Side-chain replacements in a minibinder against a Kocuria DUF4913 domain-containing protein

Target sequence, possibly one domain of the protein: MSDRETDQFRAPDNHPGQDEDEVWTSLVSWVETLIAGVESFDHEGNMHWCPQWWAHPEAVERFRGMHQQYLASAPNKDQPYGLFSSWWTDHFDRHAAVLFAQRGPFGECRDGHVEKPRLSTVSPPAGWST

Starting binder, 69 residues: SREERERERMNRRIAFEIAWAVYEKGEPFSEALEILDAYKEEEGLSEEDYEAILREMERIWELLLRRAQ

The target site includes a helical stretch from Ser26 to Val38, the aromatic residues Tyr70, Phe84 and Trp88, and a loop carrying Pro75, Lys77, Pro80 and Tyr81. The binder's first helix lies across the aromatics, its second meets the loop, and its third runs beside target Glu32 to Gly37. All structures and binding changes here are computed, not measured. Each round alters the running best, at first the starting binder, and is compared with it. Replaced residues always belong to the binder, and the partners they touch to the target.

Round 1. Binder Arg9 grazes target Asp93, and Trp20 rests against Ser29, Trp30 and Tyr70. Is binding stronger or weaker with R9N and W20T? Prediction: Neither; about equal. Asn9 brushes Val38, and Thr20 hydrogen-bonds to Tyr70, which may offset the loss of the large ring. The starting binder stays.

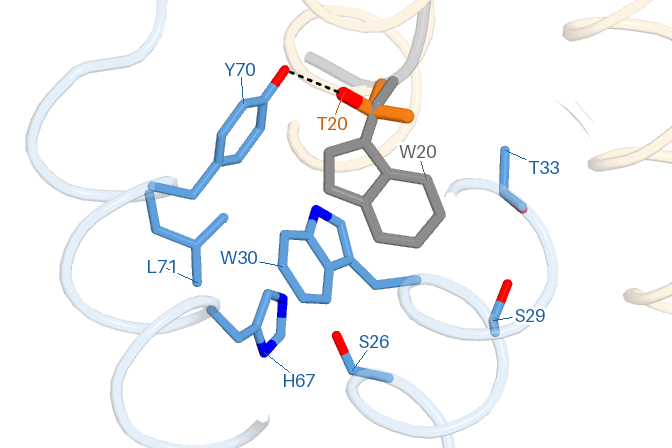
W20T near target Ser29, Trp30 and Tyr70, with the old side chain gray, the new one orange and target residues blue. Here and below, any dashes link polar atoms that lie close in one sampled model; some don't hold up in repeat predictions, and the text doesn't count them.

Round 2. Binder Phe16 nestles among target Trp30, Thr33, Leu34, Val38, Tyr70 and Trp88, while Glu17 meets Tyr70, Phe84 and Trp88. Glu34 pairs with Lys77, and Glu43 touches Tyr81. Would F16Q, E17K, E34M and E43Q help or hurt? Prediction: Hurt. The variant cannot be placed reliably on the target and is dropped. Polar glutamine in a largely hydrophobic pocket is one plausible cause.

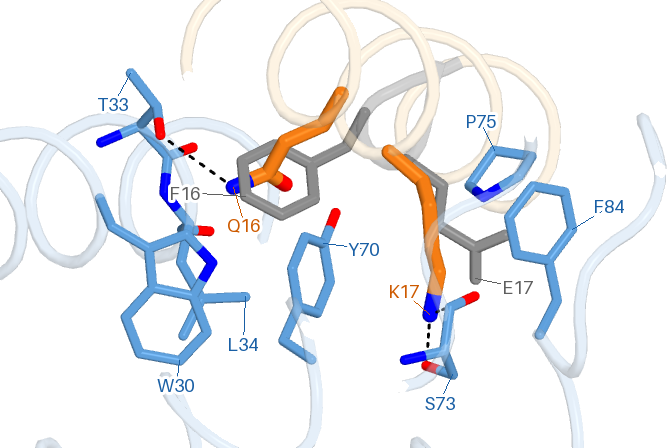
F16Q and E17K near target Trp30, Leu34, Tyr70 and Phe84.

Round 3. Binder Ala21 touches target Pro75, Ile60 skims Thr33 and Gly37, Leu63 meets Ala36, and Leu64 meets Thr33. Are A21L, I60M, L63R and L64Q together enhancing, neutral or detrimental for affinity? Prediction: Detrimental. No dependable bound arrangement emerges, and the set is discarded. Leucine may crowd position 21, or the two polar replacements may spoil the third helix's nonpolar face.

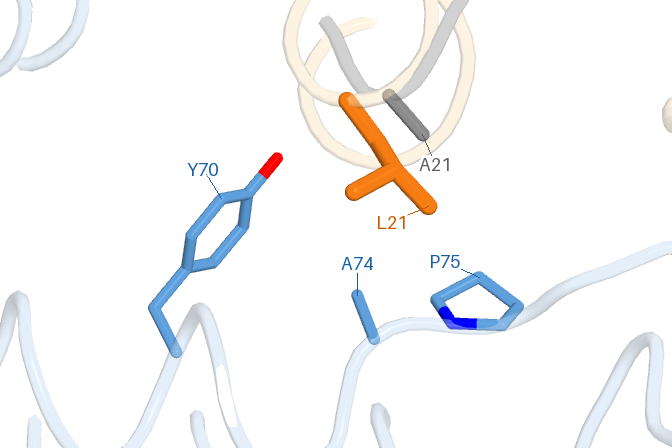
A21L beside target Tyr70, Ala74 and Pro75.

Round 4. Binder Arg13 forms salt bridges with target Glu39 and Asp93 and leans on Trp88; Ile60 lightly touches Thr33 and Gly37. With R13K and I60P, would the binder hold more firmly? Prediction: No, less firmly. The bound position is uncertain, and neither replacement is kept. Lysine retains the charge but lacks arginine's flat, multiply hydrogen-bonding tip, and proline probably disturbs the third helix.

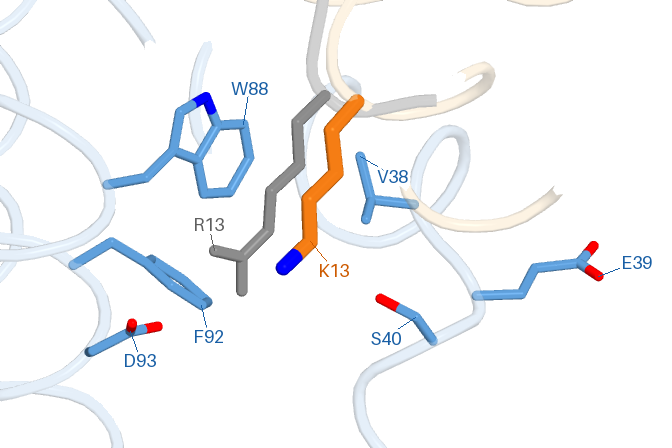
R13K near target Glu39, Trp88 and Asp93.

Round 5. Binder Glu56 has no lasting partner, while Arg67 lies against target Glu32, forming a salt bridge and a hydrogen bond to its backbone. Do E56S and R67K make binding stronger or weaker? Prediction: Much stronger. Lys67 keeps the salt bridge without the backbone bond, and Ser56 remains free of the target. Elsewhere, binder Arg9 gains a salt bridge to target Glu39, while binder Glu17 and Glu34 lose some packing. These shifts do not readily explain so large a gain. Both replacements enter the running best.

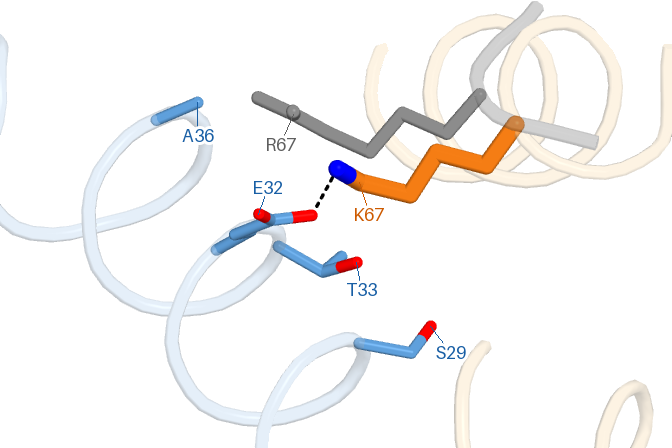
R67K near target Ser29, Glu32, Thr33 and Ala36.

Round 6. Binder Ala21 now has no consistent contact, and Glu42 just reaches target Tyr81. Would A21V and E42A help or hurt the interaction? Prediction: Hurt, greatly. Val21 presses against Ala74 and Pro75, and Ala42 against Tyr81, so the added contacts do not explain the loss. Branched valine may hold the first helix away from the loop. The running best is unchanged.

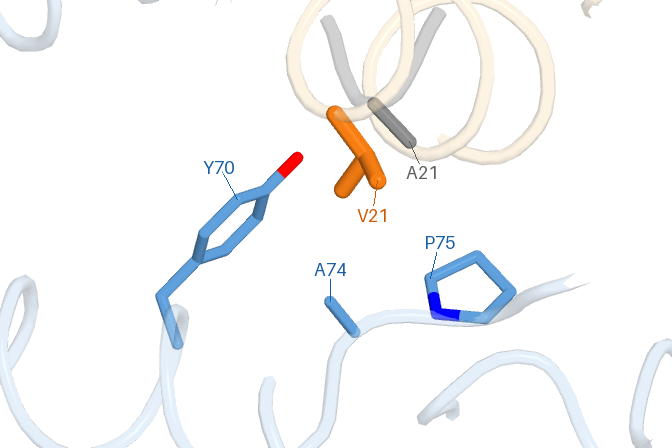
A21V beside target Tyr70, Ala74 and Pro75.

Round 7. Binder Glu42 grazes target Tyr81, and Glu43 hydrogen-bonds to it. Leu63 touches Ala36, and Lys67 pairs with Glu32. How would you classify the effect of E42M, E43Y, L63I and K67H on affinity? Prediction: Detrimental. Met42 finds no partner, Tyr43 only skims Tyr81, and Ile63 still meets Ala36. His67, short and mostly uncharged, touches Glu32 without a salt bridge. The lost polar bonds probably contribute, and the set is dropped.

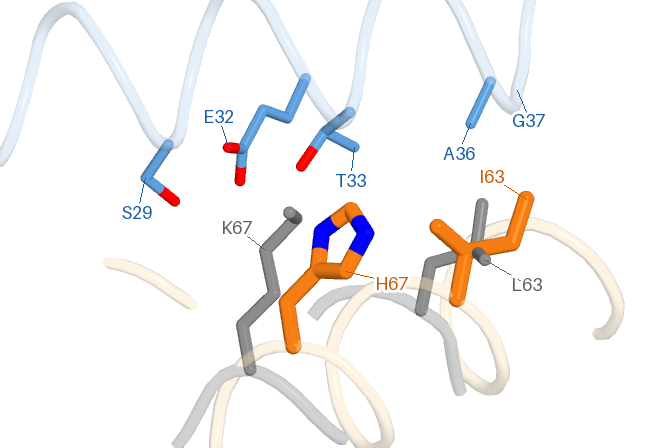
K67H and L63I near target Glu32, Thr33 and Ala36.

Round 8. Binder Arg9 pairs with target Glu39, Phe16 fills its pocket, Glu17 touches Phe84 and hydrogen-bonds to Trp88, and Glu31 has no regular partner. Would R9Y, F16L, E17Q and E31N give a firmer hold? Prediction: No, a far looser one. The complex cannot be modelled with confidence, and the variant is set aside. Leucine may underfill the pocket, and tyrosine cannot reproduce Arg9's salt bridge.

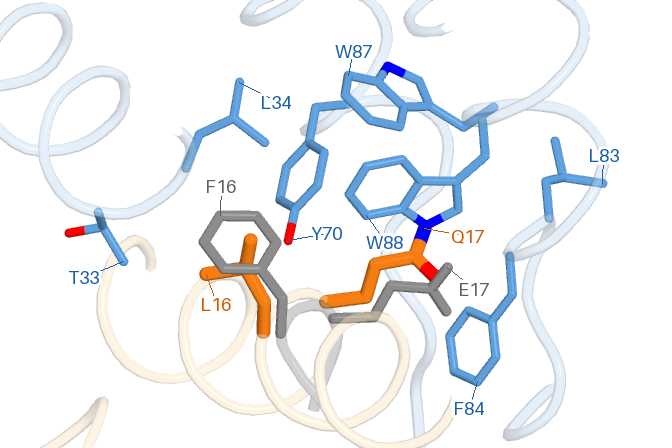
F16L and E17Q near target Leu34, Tyr70, Phe84 and Trp88.

Round 9. Binder Phe16 occupies the pocket, Glu17 meets target Phe84 and Trp88, Trp20 covers Ser29 and Trp30, and Tyr39 brushes Tyr81. Is binding stronger or weaker with F16Y, E17A, W20Y and Y39A? Prediction: Much weaker. Tyr16 hydrogen-bonds to Thr33 and the backbone of Trp30 and Leu34, but loses packing with Trp30, Val38 and Trp88. Ala17 meets Pro75, Tyr20 meets Trp30 and Tyr70, and Ala39 meets Pro80. Binder Arg9 loses its salt bridge, though the second helix gains loop contacts. The added hydroxyl may unseat the ring at position 16. Nothing is carried forward.

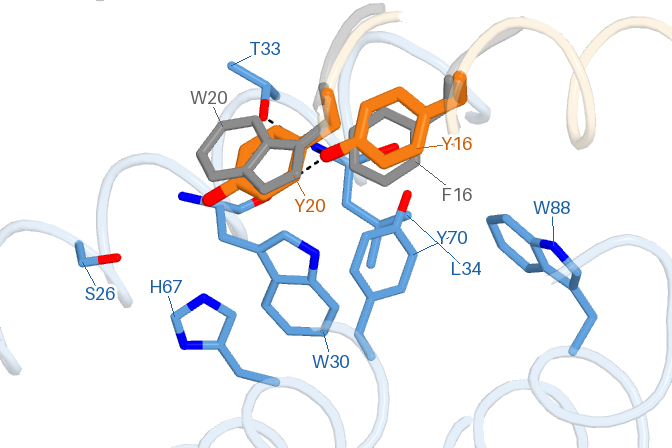
F16Y and W20Y near target Trp30, Thr33, Leu34 and Tyr70.

Round 10. Binder Ile14 has no stable contact, Glu17 meets target Phe84 and Trp88, Trp20 covers Ser29 and Trp30, and Lys67 pairs with Glu32. Would I14V, E17G, W20Y and K67R help or hurt? Prediction: Help. Val14 touches Tyr81, and binder Gly17 and Ala21 both make backbone hydrogen bonds with Tyr70. Tyr20 lies against Trp30, Thr33 and Tyr70 and bonds to the backbone of Ser26 and Trp30. Arg67 keeps the salt bridge and adds a bond to Thr33. Glycine may let the helix settle closer, though no replacement can be credited alone. All four join the running best.

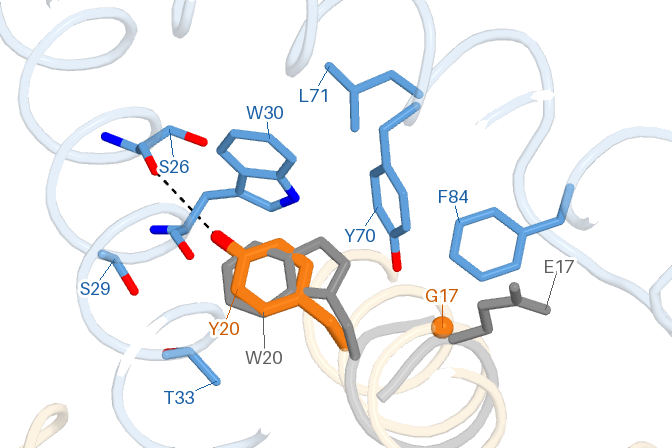
W20Y and E17G near target Ser26, Trp30, Thr33 and Tyr70.

Round 11. Binder Arg13 meets target Trp88 and Asp93, Glu24 skims Ser26 and Leu71, Ile35 lies along the Pro75 to Pro80 loop, and Arg67 bonds to Glu32 and Thr33. Are R13I, E24V, I35W and R67Y enhancing, neutral or detrimental? Prediction: Detrimental. Ile13 retains only Trp88, Val24 grazes Arg10 and Ala11, Trp35 reaches no new partner, and Tyr67 rests on Ser29 and Glu32. Two salt bridges vanish, as does binder Gly17's bond to target Tyr70, which probably accounts for some of the loss. The variant is dropped.

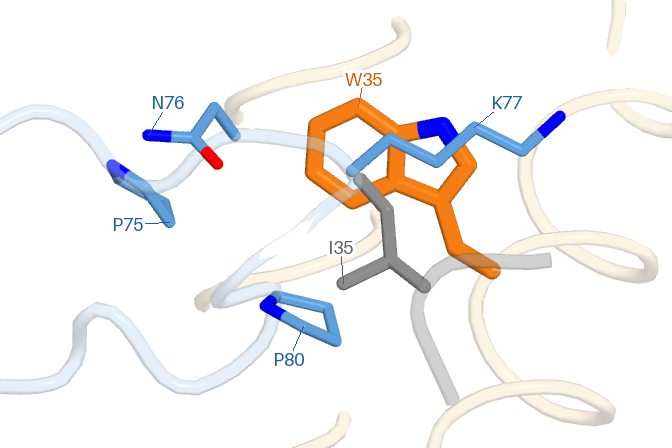
I35W beside target Pro75, Asn76, Lys77 and Pro80.

Round 12. Binder Arg59 bonds to the backbone of target Ala36 and pairs with Glu39, while Arg67 bonds to Glu32 and Thr33. With R59P and R67Y, would the binder grip more firmly? Prediction: No, far less firmly. Pro59 loses touch with the target, and Tyr67 hydrogen-bonds to Glu32 without a complementary charge. Losing two salt bridges and placing proline within a helix both seem costly. Neither replacement stays.

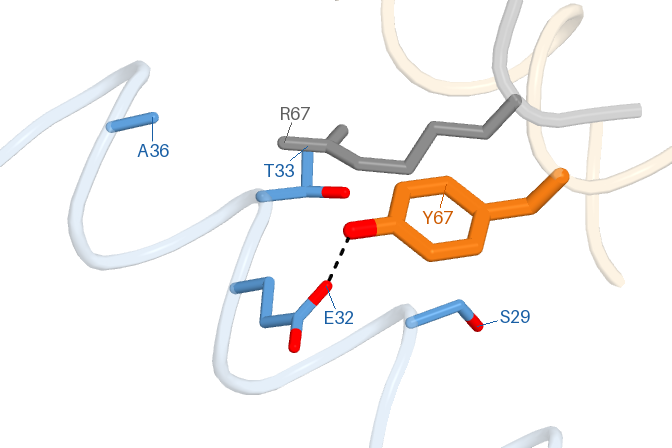
R67Y near target Ser29, Glu32, Thr33 and Ala36.

Round 13. Binder Phe16 still sits in the pocket lined by target Trp30, Leu34, Tyr70 and Trp88, and Ile18 grazes Pro75. Do F16V and I18V make binding stronger or weaker? Prediction: Much weaker. Val16 touches only Gly37, while Val18 still grazes Pro75. Binder Arg12 shifts from target Val38 to Ser40 and Phe41, and the third helix loses contacts. The vacated pocket is the likeliest cause, and the running best stands.

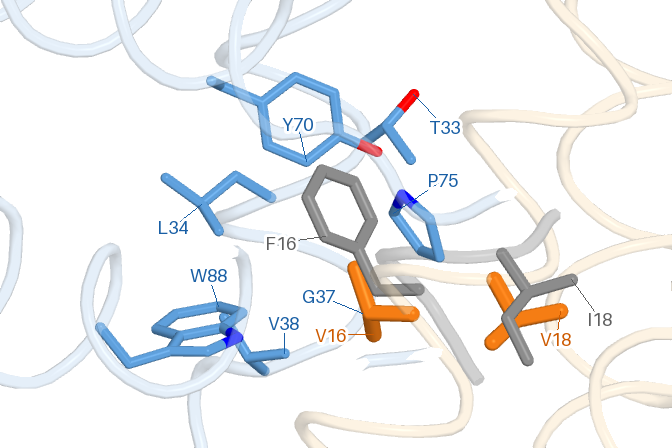
F16V and I18V near target Leu34, Gly37, Tyr70, Pro75 and Trp88.

Round 14. Binder Ala52 makes no persistent contact, and Leu64 rests on target Thr33. Would A52G and L64I help or hurt the interaction? Prediction: Help. Gly52 remains clear of the target, and Ile64 rests on the same threonine. The contacts do not explain the gain, though isoleucine's shape may fit more snugly. Both replacements pass into the running best.

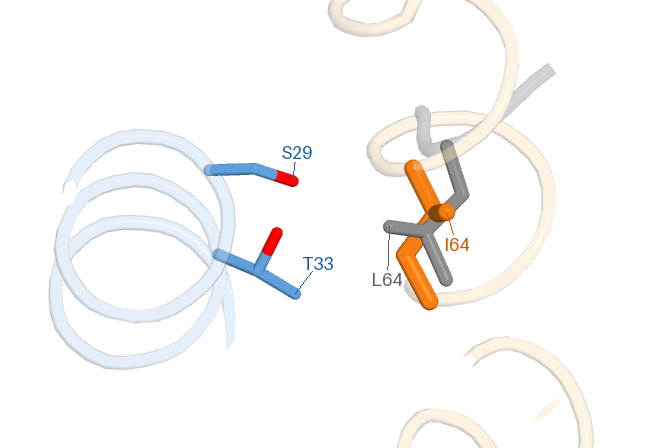
L64I near target Ser29 and Thr33.

Round 15. Binder Ile60 lies against target Gly37, and Arg67 forms a salt bridge with Glu32. How would you classify the effect of I60L and R67E on affinity? Prediction: Strongly detrimental. Leu60 keeps the Gly37 contact, but Glu67 puts a negative charge beside Glu32, so repulsion is the likely cause. Binder Arg9 and Arg59 also lose bonds to the target. The pair is discarded.

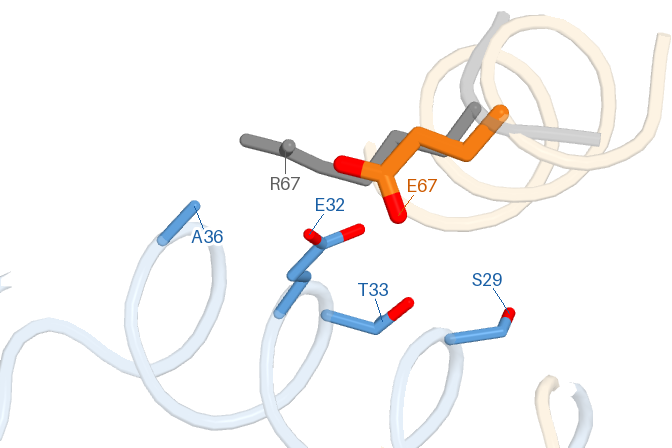
R67E near target Ser29, Glu32, Thr33 and Ala36.

Round 16. Binder Glu24 touches target Leu71, and Tyr39 lies against Pro80 and Tyr81. Would E24F and Y39K give a firmer hold? Prediction: No, a looser one. Phe24 reaches only the same leucine, Lys39 keeps Tyr81 but loses Pro80, and binder Arg9 loses its salt bridge. A flat ring may suit the proline better than a flexible charged chain does. Neither replacement is kept.

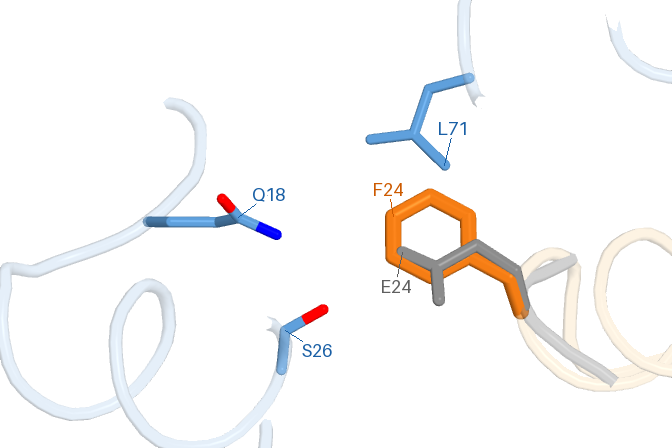
E24F near target Gln18, Ser26 and Leu71.

Round 17. Binder Arg13 meets target Trp88 and Asp93, Val14 has no steady partner, Tyr23 brushes Ser29, and Glu31 pairs with Lys77. Is binding stronger or weaker with R13H, V14Y, Y23H and E31F? Prediction: Much weaker. No trustworthy placement results, and the set is dropped. Removing the charged partners of Asp93 and Lys77 may contribute, as may the bulk of Tyr14.

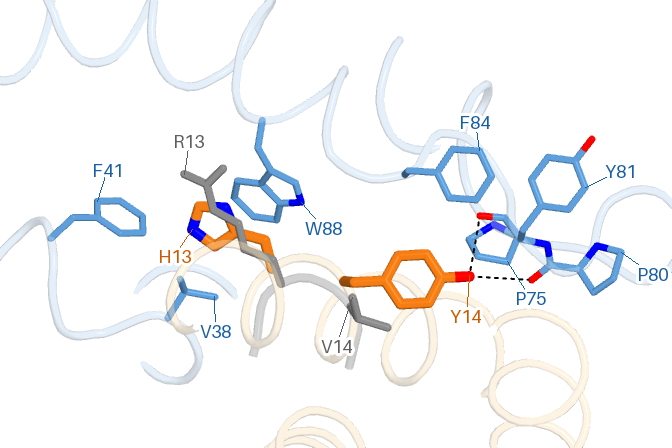
R13H and V14Y near target Val38, Tyr81, Phe84 and Trp88.

Round 18. Binder Arg13 leans on target Trp88 and pairs with Asp93, and Phe16 fills the neighboring pocket. Would R13Y and F16N help or hurt? Prediction: Hurt, greatly. The binder finds no convincing position on the target. Tyrosine offers Asp93 no positive charge, and asparagine is probably too small and polar for the pocket. The running best remains.

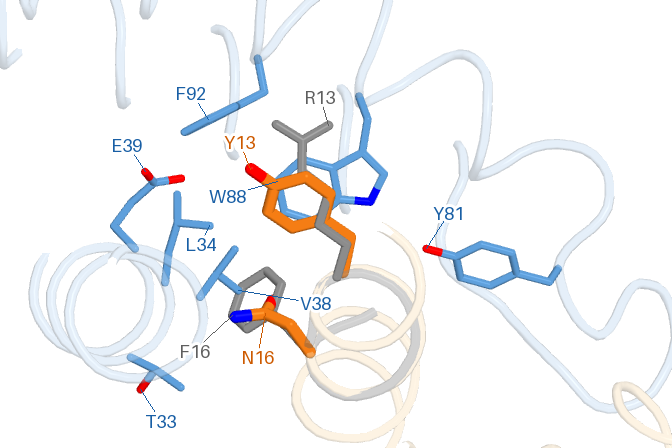
R13Y and F16N laid onto the earlier design's pose, near target Leu34, Val38, Glu39 and Trp88.

Round 19. Binder Ala21 makes a backbone hydrogen bond with target Tyr70, Tyr23 grazes Ser29, Glu34 grazes Lys77, and Ile60 rests on Gly37. Are A21M, Y23F, E34K and I60Y enhancing, neutral or detrimental? Prediction: Strongly detrimental. The bound arrangement is unresolved. Larger side chains at 21 and 60 may crowd the interface, and Lys34 may repel target Lys77. None is retained.

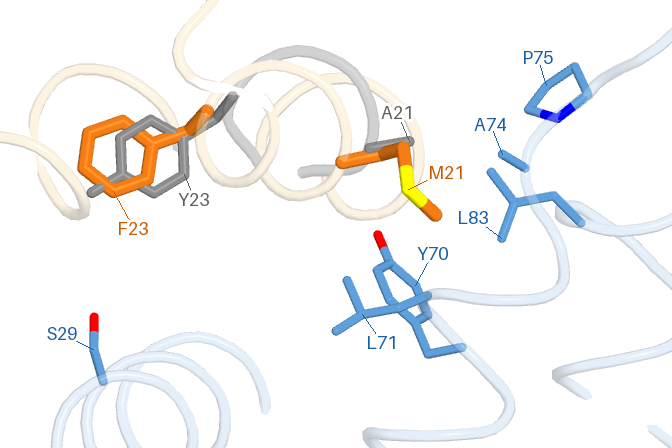
A21M and Y23F near target Ser29, Tyr70, Ala74 and Pro75.

The best design overall comes from round 14. It carries I14V, E17G, W20Y, A52G, E56S and L64I, with position 67 back to arginine. Its modelled interface is confident, and its predicted binding is far stronger than the starting binder's.

Final binder: SREERERERMNRRVAFGIAYAVYEKGEPFSEALEILDAYKEEEGLSEEDYEGILRSMERIWELILRRAQ

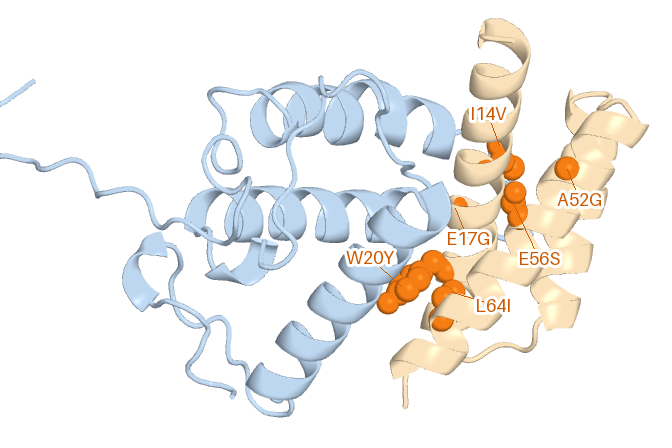
The whole final complex, with the target pale blue, the binder pale orange and side chains that differ from the start as orange spheres.

Because replacements come in groups, the preferences at single positions are inferences. The predictions favor a first helix anchored by binder Phe16 in the pocket formed by target Trp30, Thr33, Leu34, Val38, Tyr70 and Trp88; every variant with a smaller or more polar residue there fares worse. Nearby, they favor small binder residues, Gly17 and Ala21, whose backbone bonds with target Tyr70, and accommodate Tyr20 against target Trp30.

Around this core, they favor complementary charges: binder Arg13 by target Asp93 and Trp88, arginine or lysine at 67 by target Glu32, and, less certainly, Arg9 by target Glu39 and Glu31 by target Lys77. Binder Arg59 bonds to the target backbone, while Ile60, Leu63 and Ile64 offer a nonpolar face to target Gly37, Ala36 and Thr33. Binder Ile35 and Tyr39 cover target Pro80. The changes to avoid, by these predictions, are replacing Phe16 or Arg13, enlarging position 21, removing or reversing the charge at 67, and putting proline in the third helix.